# Changing a minibinder at its interface with a DUF6968 protein

The target is a DUF6968 domain-containing protein from Hyphomicrobiales. Its site spans a helical face, neighbouring strands and nearby loops, mixing hydrophobic patches with charged side chains.

Target sequence: MVIGTRILTIRSPDADISVPVRLCAPEYDDGHWICRYTIGWPGEPRDSFGAGVDALQALHLTMQKIGIDLYVCDAHKAGTQMWDKPGDGYGFPIPKNGRDLLIGMDKIFEG

Starting minibinder, 74 residues: GMTFEEALDKAIENPENMLEAFENSPEGRNLMVMLKQMKSLEQIRWVIKAEIKYEKGLSEEIKEKLRKLIDKLQ

Backbone model:
Amino acid sequence: MVIGTRILTIRSPDADISVPVRLCAPEYDDGHWICRYTIGWPGEPRDSFGAGVDALQALHLTMQKIGIDLYVCDAHKAGTQMWDKPGDGYGFPIPKNGRDLLIGMDKIFEG
Amino acid sequence: GMTFEEALDKAIENPENMLEAFENSPEGRNLMVMLKQMKSLEQIRWVIKAEIKYEKGLSEEIKEKLRKLIDKLQ
């Protein structure tokens, strides 16, 4: 069940492309709390997960995994991916080992 | 940066440097989000097992390398 959606934009030569980021409710499975997410990149959609010992950890770690994915992808490196405007980050929490990647307003956010 | 396959090969070769190897690939950095929260080898193996079970689109070659890494982390 999707519990949150953020729409990003990738600027292309012909048109802006919407990239939905969807976060699903944590679910218990086989000794894990599993939280799924998708990033709707055109031609290369991502469907992945985060796991935790409880629902809160699964949720928190999954939002951090989304943050990492958005910063390490080709569209970010090309400077064409944005939430509000280019260079302003994406508003997801970034783990301690990913803080070197941050730009714009995400440098101020410490979640 | 390196590919995830290359990062896995380095981790299998030198498991004590696994976290350093994973920092050099996008997939490795993503997996490290969970790994950095683990406090024991048992928990680290648990995360890698979850990667095999729940991560969609992994090639059989990558899954085999993840299994080898689990065995090296005994």
């Amino acid at each position: 069940m999707v519990i949150g959606t953020r729409i990003l934009t990738i600027r292309s030569p012909d048109a802006d492309i919407s990239v939905p980021v969807r976060l699903c409710a944590p679910e218990y499975d086989d000794g894990h709390w599993i939280c799924r997410y998708t990033i709707g990149w055109p031609g290369e959609p991502r469907d992945s997960f985060g796991a935790g010992v409880d629902a809160l950890q699964a949720l928190h770690l999954t939002m951090q995994k989304i943050g990492i994915d958005l910063y390490v992808c080709d569209a970010h490196k090309a400077g064409t991916q944005m939430w509000d405007k280019p260079g302003d980050g994406y508003g997801f929490p970034i783990p301690k080992n990913g803080r070197d990647l941050l730009i714009g307003m995400d440098k101020i956010f410490e979640g | 940066g390196m590919t995830f396959e290359e990062a896995l090969d380095k981790a299998i070769e030198n498991p004590e440097n696994m976290l350093e190897a994973f920092e050099n690939s996008p997939e490795g950095r993503n997996l490290m989000v969970m790994l950095k929260q683990m406090k024991s080898l048992e928990q680290i193996r648990w995360v890698i097992k979850a990667e095999i079970k729940y991560e969609k689109g992994l090639s059989e070659e990558i899954k085999e390398k993840l299994r080898k890494l689990i065995d090296k982390l005994q």

The binder's third helix lies against target Leu61, Lys65 and Asp69. Its fourth helix and the following loop cover the strands around target His32 and Phe49. Below, residues belong to the binder unless assigned to the target.

All structures and binding effects here are computed, and only experiments could confirm them. Each candidate is made from the best design so far, the incumbent, and compared with it.

## Lys36Ser and Gln37Glu

The first candidate carries Lys36Ser and Gln37Glu, and its predicted binding is stronger than the starting design's. On the third helix, Ser36 hydrogen-bonds to target Asn97, whereas lysine had no lasting partner. Glu37 rests on target Leu61, as glutamine did. The new bond may help, though neither change is isolated. Both are carried forward.

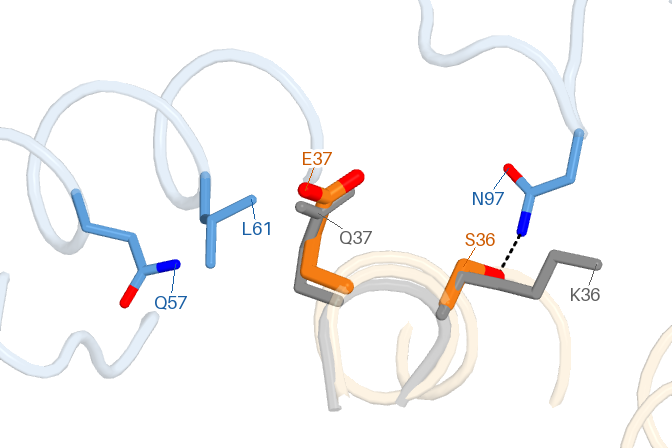
Gln37Glu and Lys36Ser near target Gln57, Leu61 and Asn97, with old side chains gray, new ones orange and target residues blue. In every panel, a dashed line is a polar contact in that particular model; some don't hold up in repeat predictions, and the text doesn't count them.

## Arg29His, Met34Phe and Ala50Asn

Under Arg29His, Met34Phe and Ala50Asn, predicted affinity drops sharply. His29 lacks arginine's salt bridge to target Asp100, and Phe34 leaves the target strand that methionine covered, touching only the helix. Asn50 keeps target Phe49 but loses target His32. Any of these could contribute.

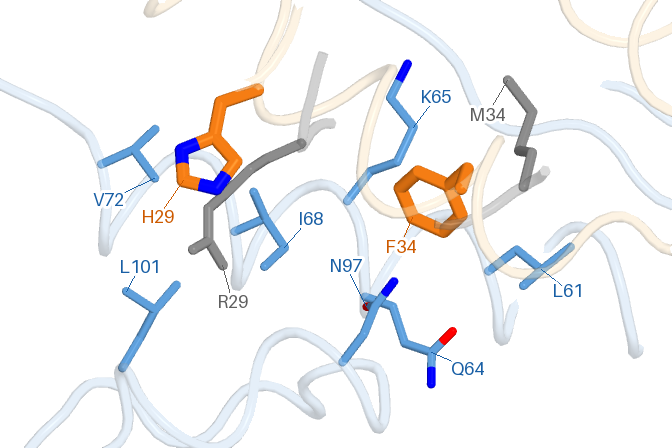
Met34Phe and Arg29His near target Leu61, Lys65 and Val72.

## Asn30Trp

In silico, Asn30Trp should lower affinity greatly. Asparagine's small amide, on the third helix, hydrogen-bonds to target Tyr37, Arg46, Lys65 and Asp69. The bulky indole merely leans on target Lys65, so losing the polar network is a likely cause.

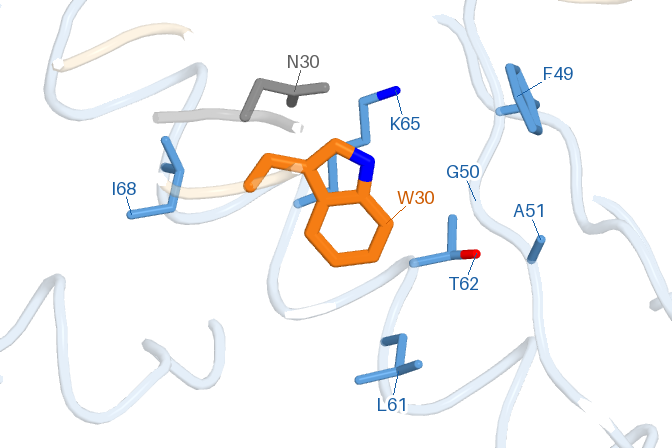
Asn30Trp near target Phe49, Leu61 and Lys65.

## Arg29Phe and Tyr54Asn

Judged against the incumbent, Arg29Phe with Tyr54Asn confers much diminished predicted binding. Phe29 finds new packing but cannot form the salt bridge to target Asp100. On the fourth helix, Tyr54 spanned target Asp29, His32, Ile34 and Phe49, and the shorter asparagine reaches only the last.

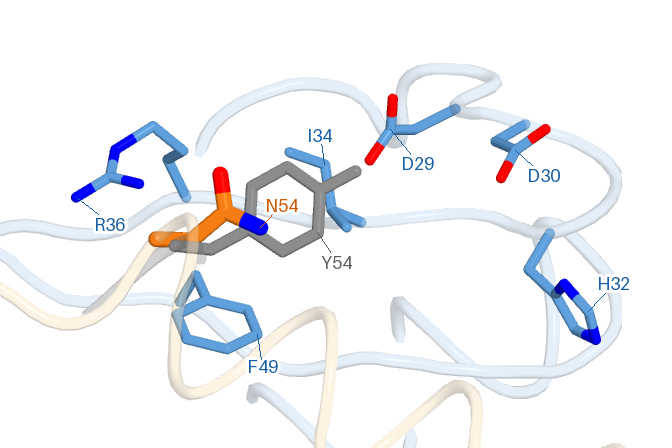
Tyr54Asn near target Asp29, Ile34 and Phe49.

## Ala50Gln, Tyr54Glu and Glu55Tyr

The candidate assessed here combines Ala50Gln, Tyr54Glu and Glu55Tyr, and its modelled binding is far weaker. Glu54 pairs with target Arg36 but gives up most of the ring's packing and brings a like charge near target Asp29. Tyr55 reduces a salt bridge with target Arg46 to a hydrogen bond, while Gln50 loses target His32.

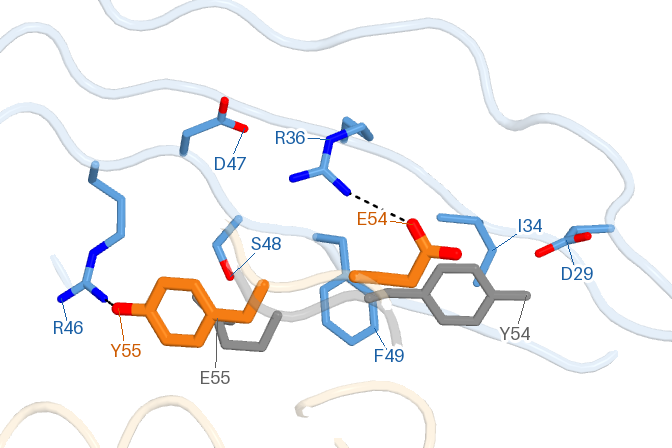
Tyr54Glu and Glu55Tyr near target Asp29, Arg36 and Arg46.

## Glu55Asp

Under Glu55Asp, computed affinity falls steeply. This loop residue keeps its contacts with target Arg46, Ser48 and Phe49, yet salt bridges vanish between Lys53 and target Asp30 and between Lys56 and target Asp47. Reaching the same partners with a shorter side chain may displace its neighbours.

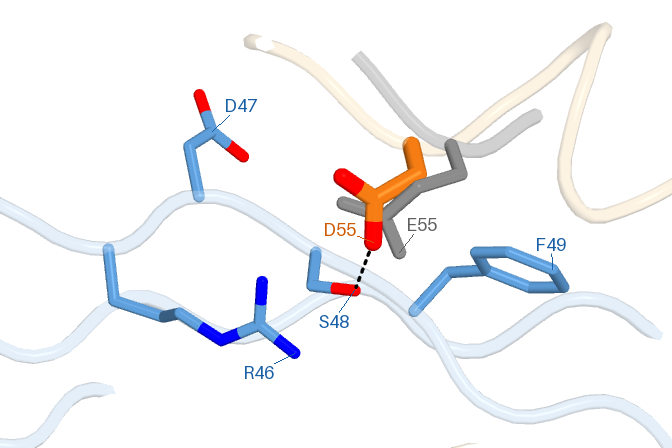
Glu55Asp near target Arg46, Ser48 and Phe49.

## Glu55Asn

In silico, Glu55Asn should lower affinity. The neutral amide still touches target Phe49 but loses the bonds to target Arg46 and Ser48, and Lys56 parts from target Asp47. Since aspartate also fares poorly, glutamate's length seems to matter beyond its charge.

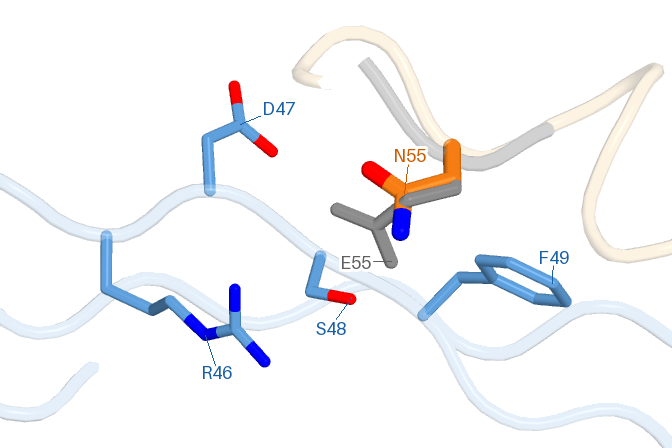
Glu55Asn near target Arg46, Asp47 and Ser48.

## Met32Asn

Relative to the incumbent, Met32Asn confers improved predicted binding. Methionine, on the third helix, lay against target Asn97, which asparagine only grazes. The contacts do not explain the gain. Asn32 is carried forward.

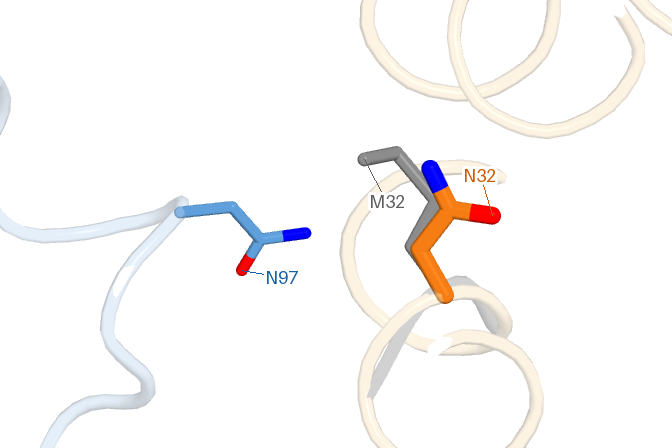
Met32Asn beside target Asn97.

## Glu37Gln

This candidate is the reversion Glu37Gln, and its predicted binding is on par with the incumbent's. Glutamine settles against target Leu61, whereas glutamate now only brushes target Gln57 and Leu61. Charge here appears unimportant, and Glu37 stays.

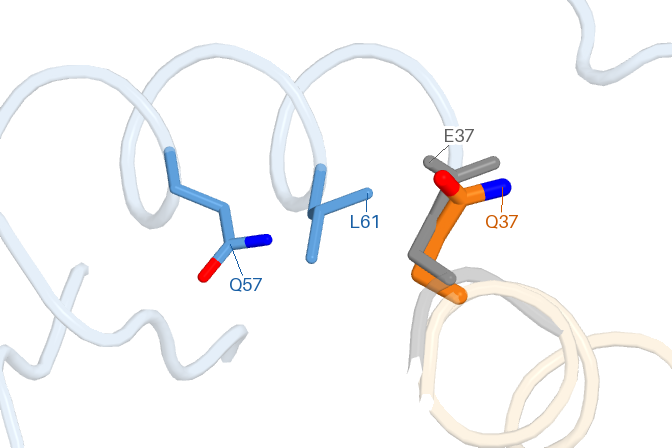
Glu37Gln near target Gln57 and Leu61.

## Val33Asp

Under Val33Asp, expected affinity goes down sharply. Valine nestles among target Leu61, Gln64, Lys65 and Ile68. Aspartate instead meets target Pro95, and Asn30 loses its bonds to target Tyr37 and Arg46. Burying a carboxylate is costly, which may push the third helix out of place.

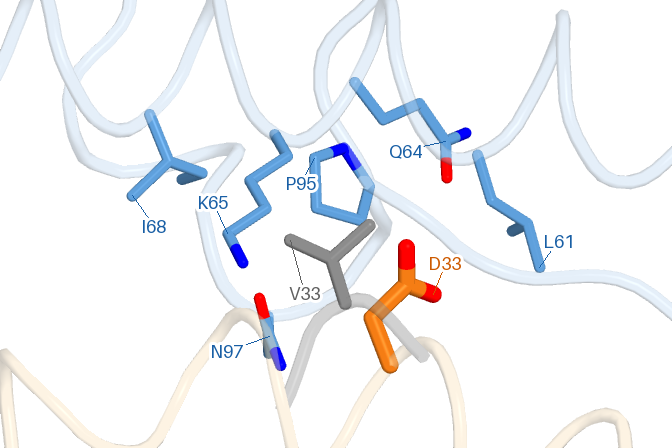
Val33Asp near target Leu61, Ile68 and Pro95.

## Pro26Gly, Met34Glu and Ile44Lys

In silico, Pro26Gly, Met34Glu and Ile44Lys together should raise affinity. Where methionine offered only packing, Glu34 forms a salt bridge with target Lys65 and a hydrogen bond to the backbone of target Ala51. Gly26 nearly loses target Val72, and position 44 has no stable contact before or after. Elsewhere, Glu27 replaces Asn30 as a partner of target Arg46. Glu34 is a plausible contributor, but its effect is not isolated. All three changes enter the incumbent.

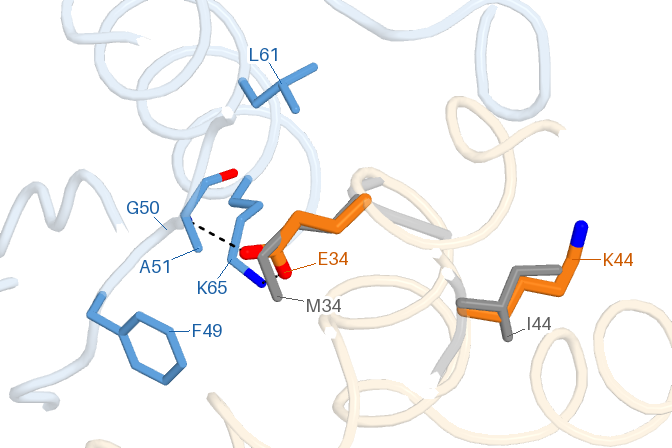
Met34Glu and Ile44Lys, shown with target Gly50, Ala51 and Lys65.

## Asn30Val

Judged against the new incumbent, Asn30Val confers diminished predicted binding. Valine fits against target Lys65, Ile68 and Asp69, but the hydrogen bonds to target Tyr37, Lys65 and Asp69 disappear. Packing apparently cannot replace them.

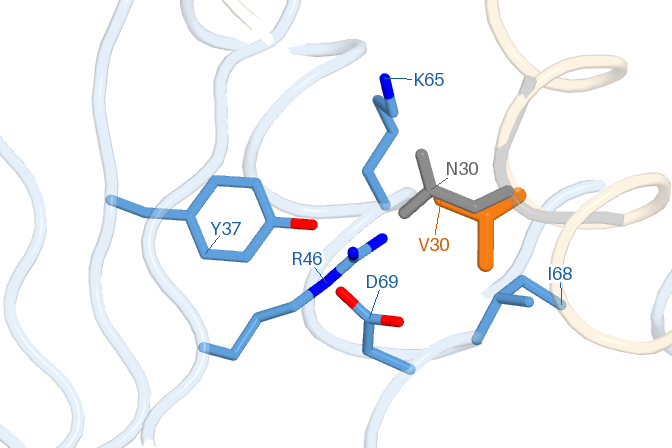
Asn30Val near target Tyr37, Lys65 and Asp69.

## Leu31Gly and Glu34Asp

Here the candidate carries Leu31Gly and Glu34Asp, and its computed binding is far weaker. Asp34 touches target Leu61 and loses glutamate's bonds to target Lys65 and Ala51. Position 31 hardly meets the target either way, but glycine can destabilize a helix, so either change could be responsible.

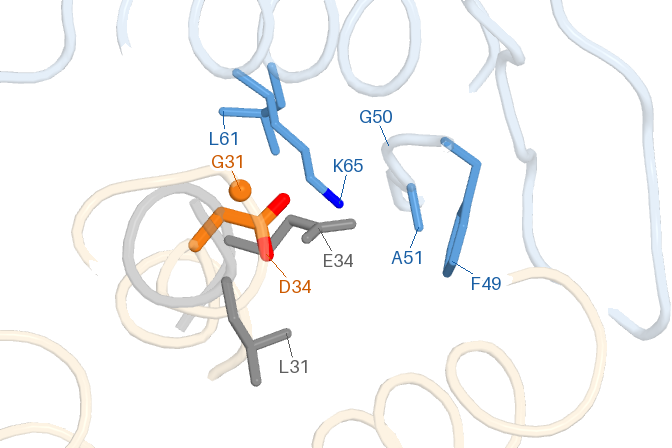
Glu34Asp and Leu31Gly near target Ala51, Leu61 and Lys65.

## Gly26Ala and Trp46Gln

Under Gly26Ala and Trp46Gln, predicted affinity holds steady. Trp46, on the fourth helix, bonds to target Gly31 and His32 and covers target Ala51 through Val53, whereas glutamine scarcely reaches target His32. New packing, including Ala26 on target Val72, may compensate, or tryptophan may contribute less than its contacts suggest. The incumbent stays.

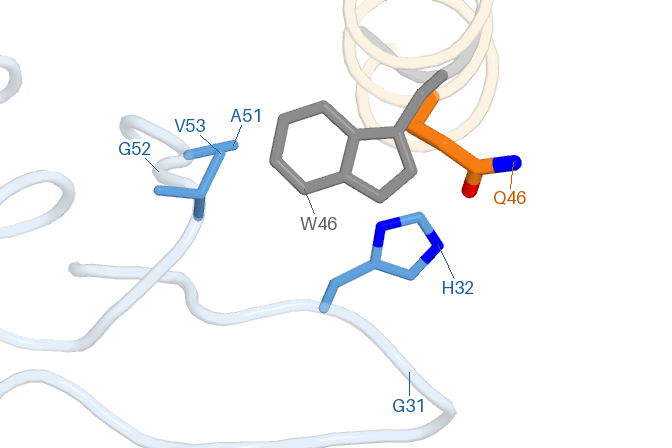
Trp46Gln near target Gly31, His32 and Val53.

## Glu27Lys, Asn30Arg and Ser36Ala

In silico, Glu27Lys, Asn30Arg and Ser36Ala should lower affinity. Lys27 forfeits the salt bridge to target Arg46. Arg30 pairs with target Asp69, but abandons asparagine's network and places a positive charge near target Arg46. Ala36 loses only a glancing contact with target Asn97.

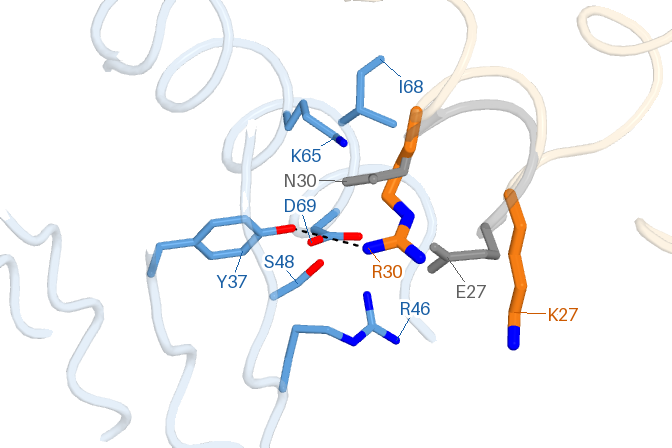
Asn30Arg and Glu27Lys near target Arg46 and Asp69.

## Glu51Val and Tyr54Phe

Compared with the incumbent, Glu51Val with Tyr54Phe confers essentially no change in predicted binding. Position 51 stays marginal. Phe54 loses the hydrogen bonds to target Asp29 but preserves tyrosine's packing, suggesting that the ring matters more than the hydroxyl. Neither change is kept.

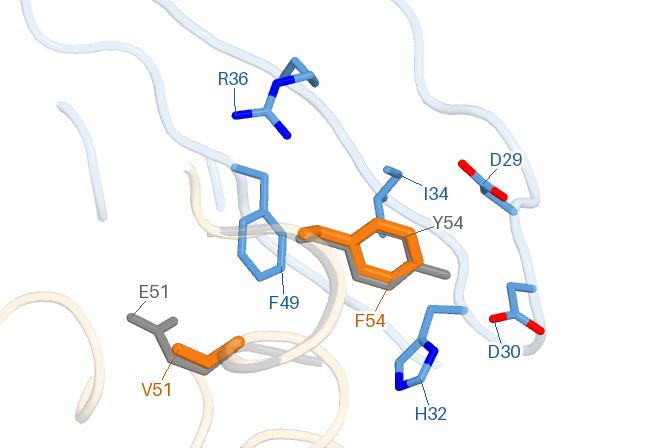
Tyr54Phe and Glu51Val near target Asp29, Ile34 and Phe49.

## Val33Met, Glu37Ile and Glu55Ala

This candidate combines Val33Met, Glu37Ile and Glu55Ala, and its predicted binding is far weaker. In the incumbent, Val33 and Glu37 share target Leu61, and Glu55 bonds to target Ser48. The candidate cannot be placed reliably on the target, so no new contacts are available to explain the loss.

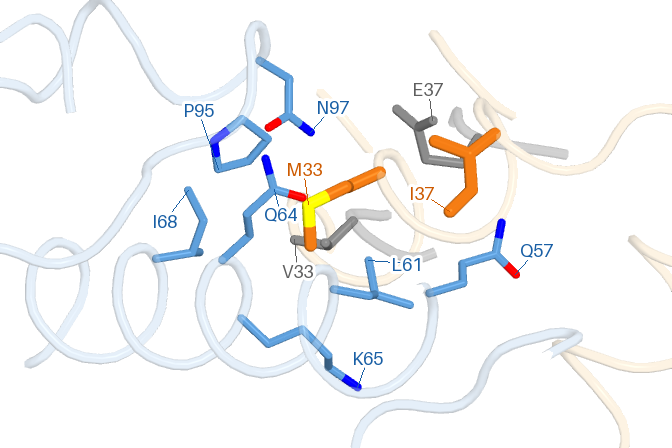
Val33Met and Glu37Ile, shown with target Leu61, Gln64 and Lys65.

## Asn30Phe, Val33Asp and Glu34Met

Under Asn30Phe, Val33Asp and Glu34Met, modelled affinity drops greatly. Phe30 and Met34 offer only packing where there were polar bonds, including those to target Lys65. Asp33 again leaves the target helix for target Pro95, as it did when introduced alone.

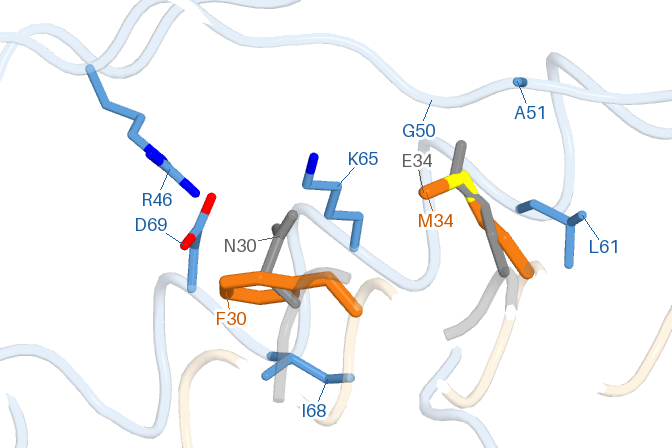
Asn30Phe and Glu34Met near target Ala51, Lys65 and Asp69.

## Asn30Glu, Val33Asp and Lys53Glu

In silico, Asn30Glu, Val33Asp and Lys53Glu should lower affinity severely. Glu30 trades asparagine's network for a salt bridge to target Arg46 and sits near the like charge of target Asp69. Asp33 shifts to target Pro95, and Glu53 loses lysine's pairing with target Asp30.

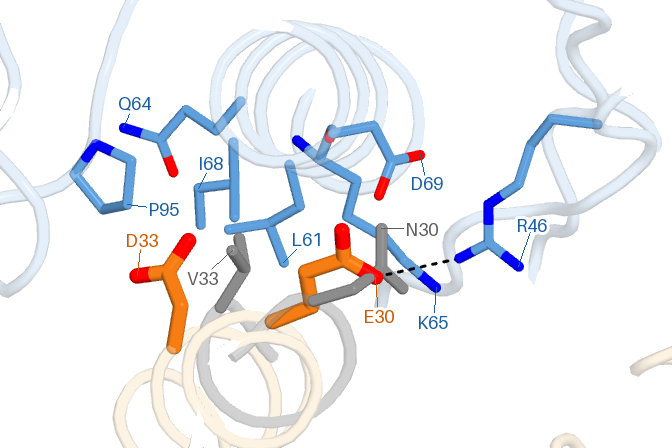
Asn30Glu and Val33Asp near target Arg46, Asp69 and Pro95.

## The final design and what the target wants

The best design carries Pro26Gly, Met32Asn, Met34Glu, Lys36Ser, Gln37Glu and Ile44Lys. It is predicted to bind far better than the start, with a confidently modelled interface.

Final sequence: GMTFEEALDKAIENPENMLEAFENSGEGRNLNVELSEMKSLEQKRWVIKAEIKYEKGLSEEIKEKLRKLIDKLQ

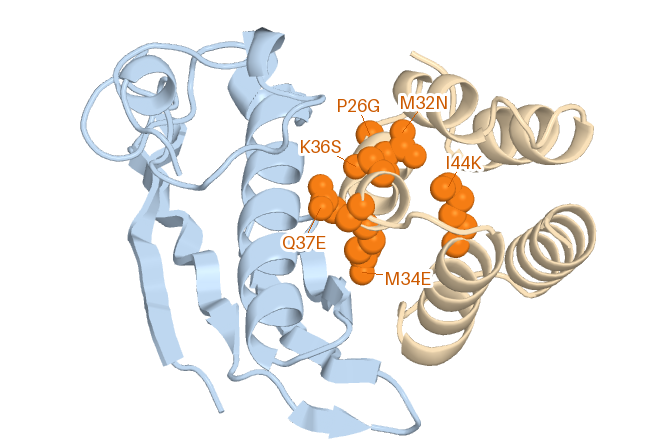
The final complex, with the target pale blue, the binder pale orange and side chains that differ from the start as orange spheres.

On the third helix, the predictions favor asparagine at position 30 to hydrogen-bond with target Tyr37, Lys65 and Asp69, and a compact, hydrophobic valine at 33 against target Leu61. Glutamate at 34, reaching target Lys65 and Ala51, and arginine at 29 also appear favorable, though that evidence comes from combined changes.

Over the strands, they favor an aromatic ring at 54 against target Ile34 and Phe49, and glutamate at 55, whose length may let Lys53 and Lys56 reach their acidic partners. Position 37 accepts glutamate or glutamine, and Trp46 appears replaceable in at least one combination.

The predictions argue against hydrophobic or charged replacements at 30, aspartate at 33, shorter side chains at 55, and combinations that remove the ring at 54.